# Side-chain swaps in a minibinder against an Actinophytocola fibronectin type III domain-containing protein

Target sequence: MAFASGASRAALCLAFVAAGCAPAGAGDGSDAGIRLSASLTGDDVTLTWKGHGGDVTVEFATEPGGPYTILGFVPEAVARYEHPDLMPATTFYYRVRPVEGPTSDVATAVPATDRVEGEDWLVPRSVPDERAAPKPAGAPANLLVESVGPDARRLTWTDNASDEEGYLIERQVDGTFEVAFVVDANVNHVGLIGESADTYRVRAYRFGETSNVVSERTP

Starting minibinder, 66 residues: MTEKEKEVLEFVEKIESVLKGGEKPSFWLAISPNSISISVGDRIFHLQINEELSPEVLKELEKRFS

Folding the sequences together gives this model.
């Protein structure tokens, strides 16, 4: 057959690549972008989307090019967001972006050992950067969760990422993790109030491919 | 109080007003040097802050969520 020995070249690698190009489920590429839709009822916008498995940010702007402000982080299972009580006679632009990135090890709350005094345990402030060696996709390390009261937690970690958008504080509820809070990049601590969960992880997140932009103009 | 600090308090008050009536979802606060986040049920509201908040505003936030 004409191509047999030539196949010792790239053709055989192509056949091997072709055999590998059908990995189960992972290679469908159909999730290249999220399809976002909006509807307006009175002065409330409802957003829905599909075409991506995973959590997203929901964002809005008053100009098509932004700047965009994060409205919230929404789990895949919900895939819906309501933006209520909007200003009249205003055009609002929306997009969603997937969130991805590595997590810390899971940590469970321990009693604070340094007996937190006053507001400093609770209120975040500038802290010296304690990064060891930041790198792309660096996972947060050394997560410590301290219980400083029945409904208060203090989280600290080492910031190992050089390319993160920020950090997601994920709490464990009924054996699964959900995003509870977000903090900005270059932050290595957070104070939580009104929190009853004991088990957390921290994700150094970045954005995946942005959805289409949709808009609605309020009456 | 600065304009950003007013914005933070208005952000909190707007979210609190959405919660009146109905079930009482968990109401959490996360404060970092650069942002404030509020978790209500399965929704997270986020406001970026580009300045450190005064001790007085921080104490007010602490009282609201204590």
């Amino acid at each position: 057959m004409a191509f047999a020995s030539g196949a010792s070249r790239a053709a055989l690698c192509l056949a091997f690549v072709a055999a590998g190009c059908a990995p189960a489920g992972a290679g469908d590429g159909s999730d290249a972008g999220i399809r976002l839709s909006a509807s307006l009822t009175g002065d409330d916008v409802t957003l829905t989307w599909k075409g991506h498995g995973g959590d997203v940010t929901v964002e809005f702007a008053t100009e098509p090019g932004g700047p965009y402000t994060i409205l919230g982080f929404v789990p895949e299972a919900v895939a819906r967001y309501e933006h209520p009580d909007l200003m009249p006679a205003t055009t609002f632009y929306y997009r969603v972006r997937p969130v991805e990135g590595p997590t810390s090890d899971v940590a469970t709350a321990v009693p604070a050992t340094d007996r937190v005094e006053g507001e400093d345990w609770l209120v975040p402030r500038s802290v010296p950067d304690e990064r060891a060696a930041p790198k792309p996709a660096g996972a947060p390390a050394n997560l410590l969760v301290e219980s400083v009261g029945p409904d208060a937690r203090r989280l600290t970690w080492t910031d190992n990422a050089s390319d993160e958008e920020g950090y997601l504080i994920e709490r464990q509820v009924d054996g699964t993790f959900e995003v509870a809070f977000v903090v900005d990049a270059n932050v290595n601590h957070v104070g939580l109030i009104g929190e009853s969960a004991d088990t957390y992880r921290v994700r150094a997140y970045r954005f995946g491919e942005t959805s289409n932009v949709v808009s609605e103009r309020t009456p | 109080m600065t304009e950003k600090e007013k914005e933070v308090l208005e952000f909190v008050e707007k979210i609190e007003s959405v919660l009146k009536g109905g079930e009482k979802p968990s109401f959490w606060l996360a404060i970092s040097p650069n942002s404030i986040s509020i978790s209500v049920g399965d929704r997270i509201f986020h406001l970026q802050i580009n300045e450190e908040l005064s001790p007085e505003v921080l104490k007010e936030l602490e009282k609201r969520f204590s």

The target is a fibronectin type III domain-containing protein from Actinophytocola, possibly a single domain of it. The site spans the target strands Val179–Asp184 and His189–Ile193, nearby loops, and a helix bearing Trp121 and Leu122. It mixes nonpolar and charged side chains.

All structures and binding effects here are computed, and none of the binders has been made or assayed. The starting design, which the prediction cannot place reliably on the target, is the first lead.

## Ser35 to Lys and Asp42 to Glu

Swapping binder Ser35 to Lys and Asp42 to Glu lowers predicted affinity. The second strand gains a positive charge and an acidic loop residue lengthens. Neither design has a dependable pose, so contacts cannot explain the drop.

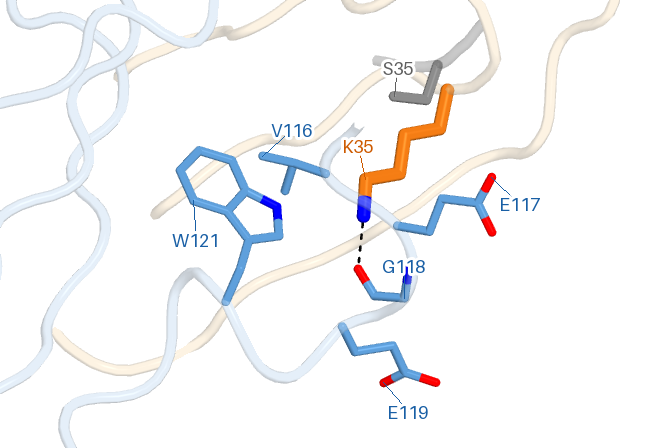
Ser35 to Lys near target Glu117, Glu119 and Trp121, with the old side chain gray, the new one orange and target residues blue. Throughout, dashed lines are the polar contacts of just the one model drawn; the text follows the consensus of the predictions, so the two can differ.

## Ala30 to Glu

Ala30 to Glu is predicted to impair binding. A longer, acidic side chain replaces a methyl group on the binder's first strand, and the placement stays uncertain.

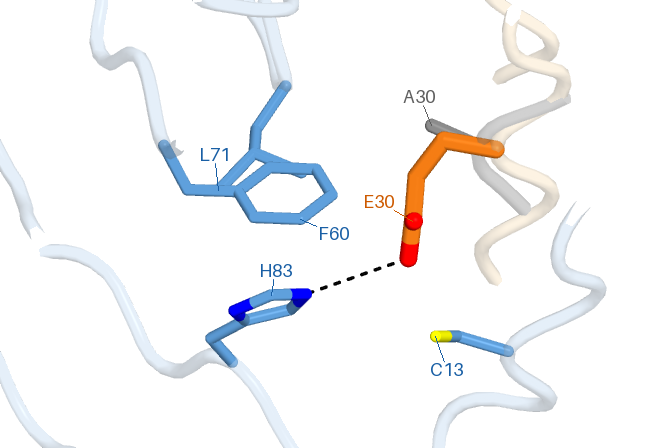
Ala30 to Glu, with target Phe60, Leu71 and His83.

## Ser32 to Val

With binder Ser32 swapped to Val, predicted affinity is lower. Valine generally suits strands, but adding it to the first strand does not produce a defined complex.

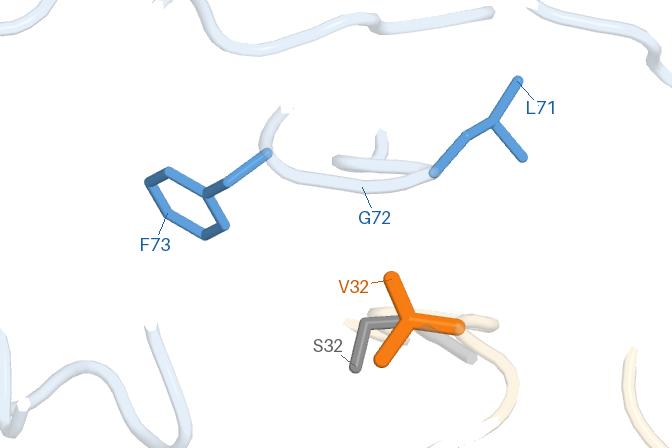
Ser32 to Val, with target Leu71, Gly72 and Phe73.

## Leu29 to Phe and Glu62 to Lys

The mutant combining Leu29 to Phe and Glu62 to Lys has lower predicted affinity. It adds an aromatic ring to the binder's first strand and reverses a charge on its second helix, yielding no trustworthy contacts to interpret.

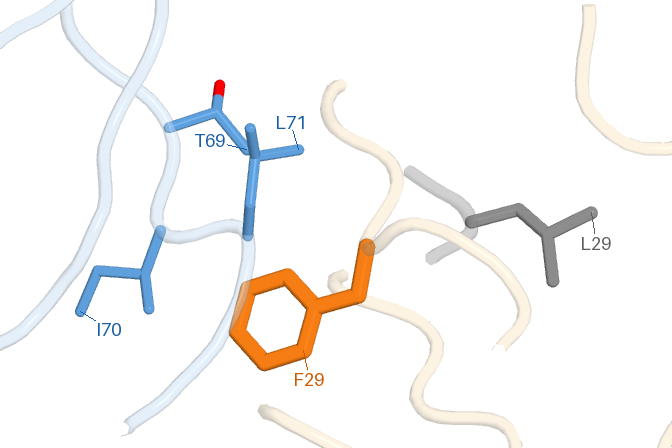
Leu29 to Phe, with target Thr69, Ile70 and Leu71.

## Ala30 to Asp and Glu62 to Lys

Together, Ala30 to Asp and Glu62 to Lys are predicted to impair binding. Both mutants with an acid at binder position 30 thus fall behind, although this one has a second swap and again no reliable pose.

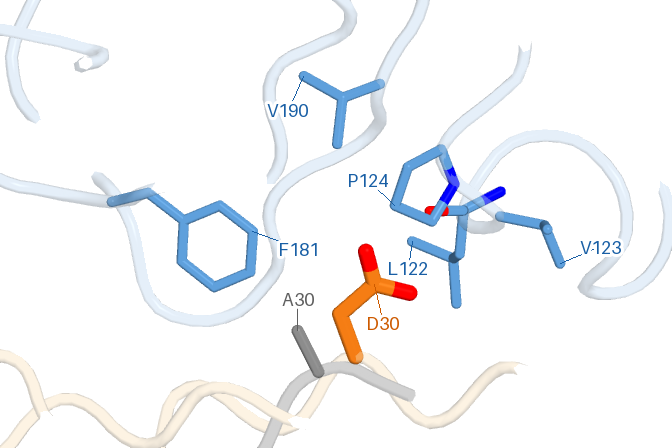
Ala30 to Asp, with target Leu122, Phe181 and Val190.

## Pro33 to Glu and Asn34 to Ile

Predicted affinity falls with Pro33 to Glu and Asn34 to Ile. Losing proline may loosen this binder loop, but the docking is too uncertain to establish a cause. The starting design remains the current lead.

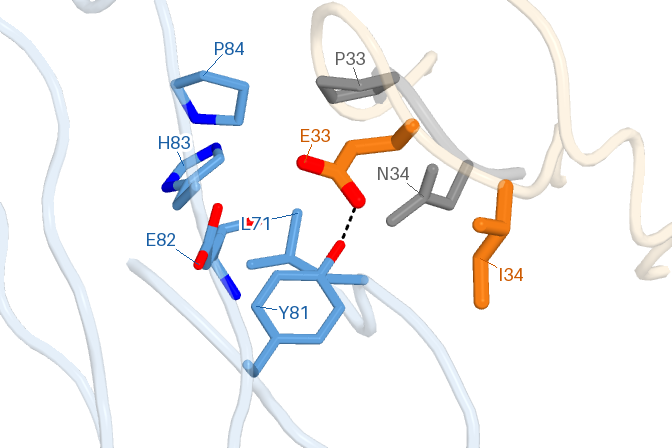
Pro33 to Glu and Asn34 to Ile, with target Tyr81, Glu82 and His83.

## Trp28 to Arg

Trp28 to Arg gives much higher predicted affinity, and this mutant becomes the current lead. The binder now adopts a well-defined pose. Its Arg28, on the first strand, forms a salt bridge with target Glu195 and lies against target Arg171, Phe181 and Gly194.

Arginine offers a long stem for packing and a charged tip that tryptophan lacks. Pairing with Glu195 plausibly helps fix the binder in place, despite the nearby positive charge of target Arg171.

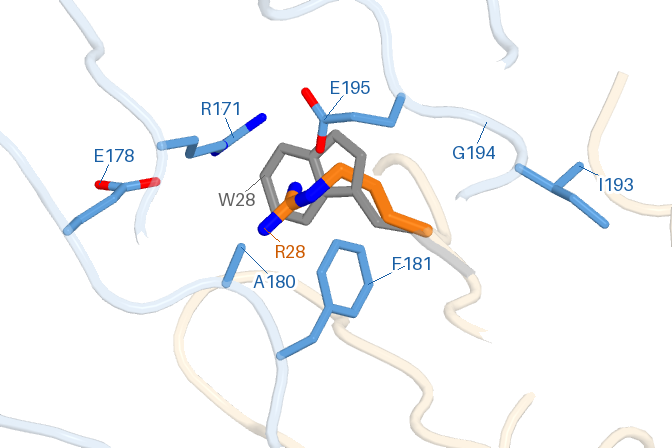
Trp28 to Arg, with target Arg171, Phe181, Gly194 and Glu195.

## Asn34 to Tyr

Asn34 to Tyr is predicted to impair binding severely. In the current lead, this binder loop residue rests against target Asp184 and hydrogen bonds to the backbone of target Ala185. With tyrosine, the binder can no longer be placed reliably. The bulky ring probably cannot reproduce the small amide's close polar fit.

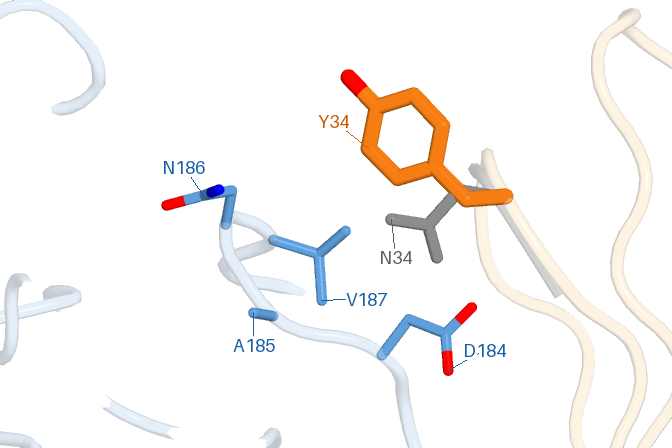
Asn34 to Tyr, with target Asp184, Ala185 and Val187.

## Glu62 to Ile

Glu62 to Ile is predicted to improve binding, and it joins Arg28 in the current lead. On the binder's second helix, glutamate contacts only target Ile193, whereas isoleucine also reaches target Glu119 and Leu122. Elsewhere, binder Asn34 gains contact with target Val187.

A branched hydrocarbon likely suits the nonpolar Leu122 and Ile193 better, and removing an acid may ease repulsion from Glu119.

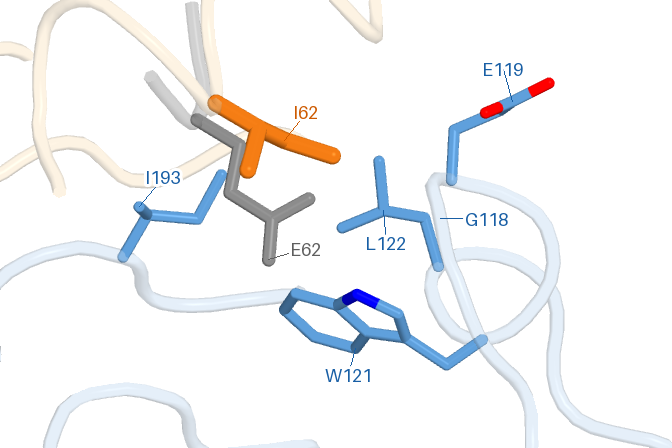
Glu62 to Ile, with target Glu119, Leu122 and Ile193.

## Ser35 to Ala and Pro55 to Val

Predicted affinity is much lower after swapping Ser35 to Ala and Pro55 to Val. Binder Ser35 sits against target Asp184 and hydrogen bonds to its backbone, while alanine, lacking the hydroxyl, only grazes it. On the second helix, valine loses proline's contact with target Glu119.

Binder Ile44 also parts from target Phe181 and Val182, and binder Ile62 from target Ile193. New binder loop contacts with target Pro124 and Asp184 apparently do not compensate. The missing hydrogen bond is a plausible cause, but either swap could contribute.

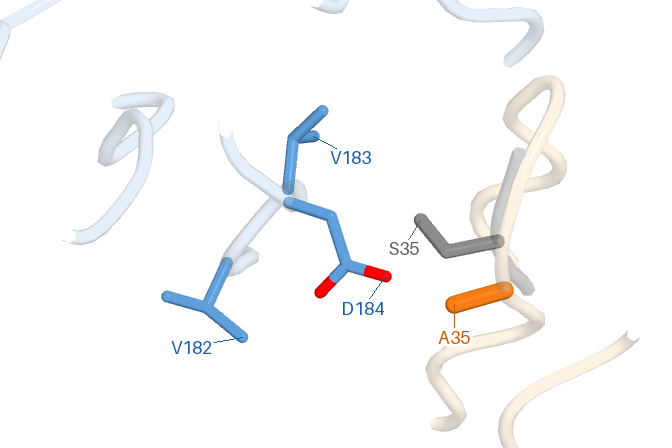
Ser35 to Ala, with target Val182, Val183 and Asp184.

## Val18 to Leu and Phe27 to Lys

The mutant carrying Val18 to Leu and Phe27 to Lys has higher predicted affinity, so both swaps enter the current lead. On the binder's first helix, Leu18 brushes target Ala7, where valine has no persistent contact. Binder position 27 only skims target Gly194, before and after.

Binder Ile31 gains packing against target Ile193, while contacts of binder Asn34, Ile44 and Pro55 with target Val187, Val182 and Glu119, respectively, disappear. These mixed changes do not clearly explain the gain, and neither swap can be credited alone.

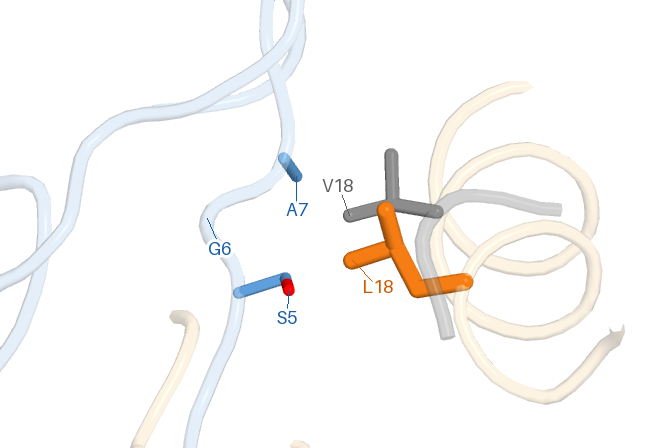
Val18 to Leu, with target Ser5, Gly6 and Ala7.

## Leu29 to Trp

Swapping Leu29 to Trp sharply lowers predicted affinity. Both binder residues lie against target Ile193 and share a backbone hydrogen bond with it. However, the binder shifts, and its Ile31 loses contact with Ile193. This suggests that the large indole fits only at the expense of neighboring packing.

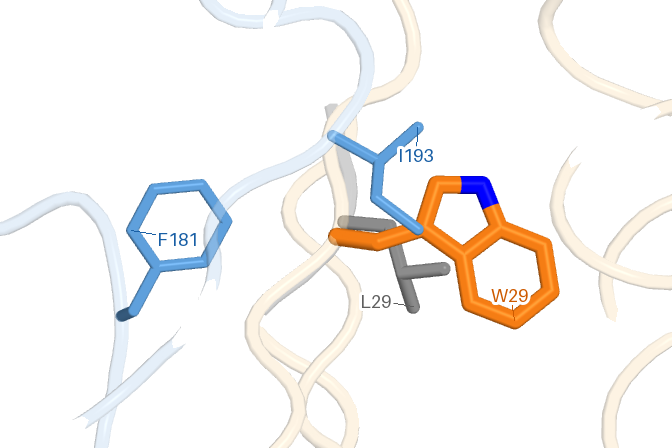
Leu29 to Trp, with target Phe181 and Ile193.

## Leu18 to Phe and Asn34 to Ser

Leu18 to Phe with Asn34 to Ser is predicted to impair binding. Binder Phe18 loses the light touch on target Ala7. Serine trades asparagine's hydrogen bond to the target Ala185 backbone for one to target Asp184.

Meanwhile, binder Ser35 loses its bond and packing with Asp184, and binder Ile31 separates from target Ile193. The new hydrogen bond may displace a better arrangement, though the two swaps are not tested separately.

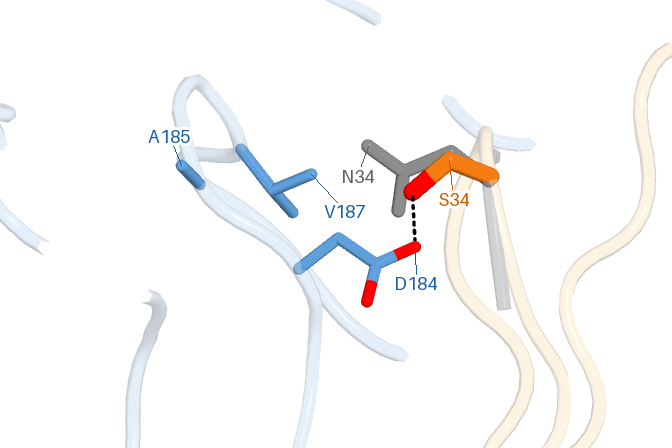
Asn34 to Ser, with target Asp184, Ala185 and Val187.

## Lys14 to Glu

Lys14 to Glu leaves predicted affinity essentially unchanged, and the swap is not kept. Lysine on the binder's first helix makes no lasting target contact, and glutamate only just reaches target Arg9 and Leu12. The position seems too peripheral for this charge reversal to matter.

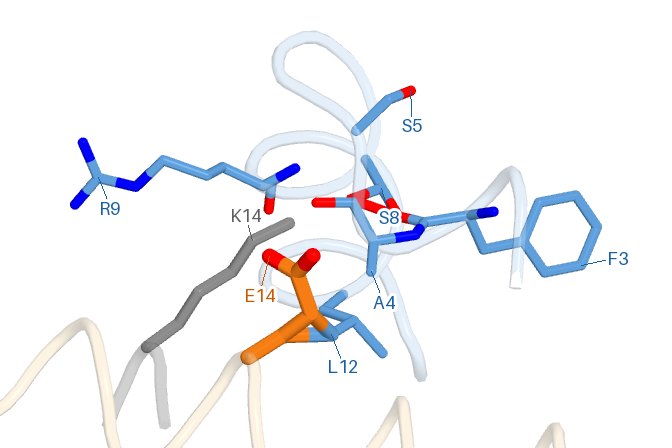
Lys14 to Glu, with target Phe3, Arg9 and Leu12.

## Ala30 to Ser and Gln48 to Pro

With Ala30 to Ser and Gln48 to Pro, predicted affinity is far lower. Binder position 30 still meets target Phe181, but proline loses glutamine's hydrogen bond to target Asp184. The pose moves: binder Ile31 leaves target Ile193, and binder Ile44 exchanges target Ala180 for Val182.

Proline lacks a backbone NH and may distort the binder's third strand. Serine may also suit the aromatic surface less well than alanine.

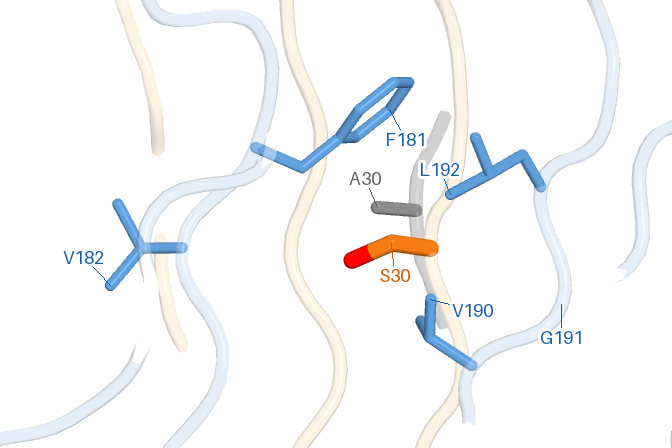
Ala30 to Ser, with target Phe181, Gly191 and Leu192.

## The final design

The best design overall carries Val18 to Leu, Phe27 to Lys, Trp28 to Arg and Glu62 to Ile. Its predicted affinity is much higher than the starting design's, and its interface is modelled with confidence.

Final sequence: MTEKEKEVLEFVEKIESLLKGGEKPSKRLAISPNSISISVGDRIFHLQINEELSPEVLKELIKRFS

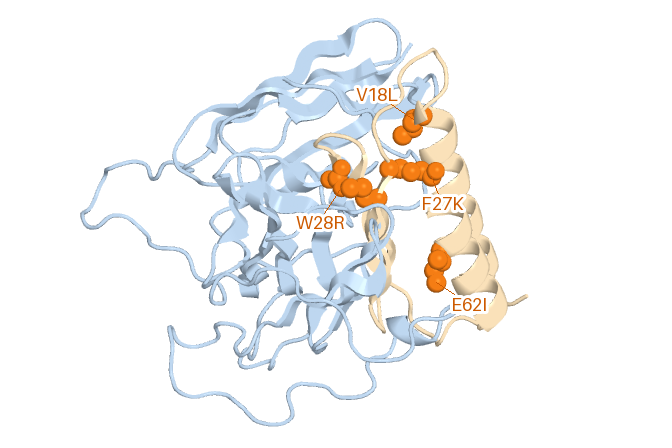
The final complex, with the target pale blue, the binder pale orange and side chains that differ from the start as orange spheres.

## What this target wants from a binder

The predictions favor arginine at binder position 28, paired with target Glu195, and a nonpolar side chain such as isoleucine at 62. Binder Leu29, Ile31, Ile62 and Phe65 cluster around target Ile193, while the backbones of Leu29 and Ile31 bond to target Ile193 and Gly191. A small alanine at binder position 30 lies against target Phe181.

Along target Ala180–Ala185, the models favor hydrogen-bonding side chains. Binder Asn34, Ser35, Ser37 and Ser39 engage the target backbone, and binder His46 and Gln48 bond to target Asp184. The roles of binder positions 31, 37, 39, 46 and 65 rest on modelled contacts alone.

The predictions disfavor bulky aromatics at binder positions 29 and 34. Less certainly, because the evidence comes from paired swaps or unreliable poses, they also argue against acids at 30, loss of the hydroxyl at 35 and proline at 48.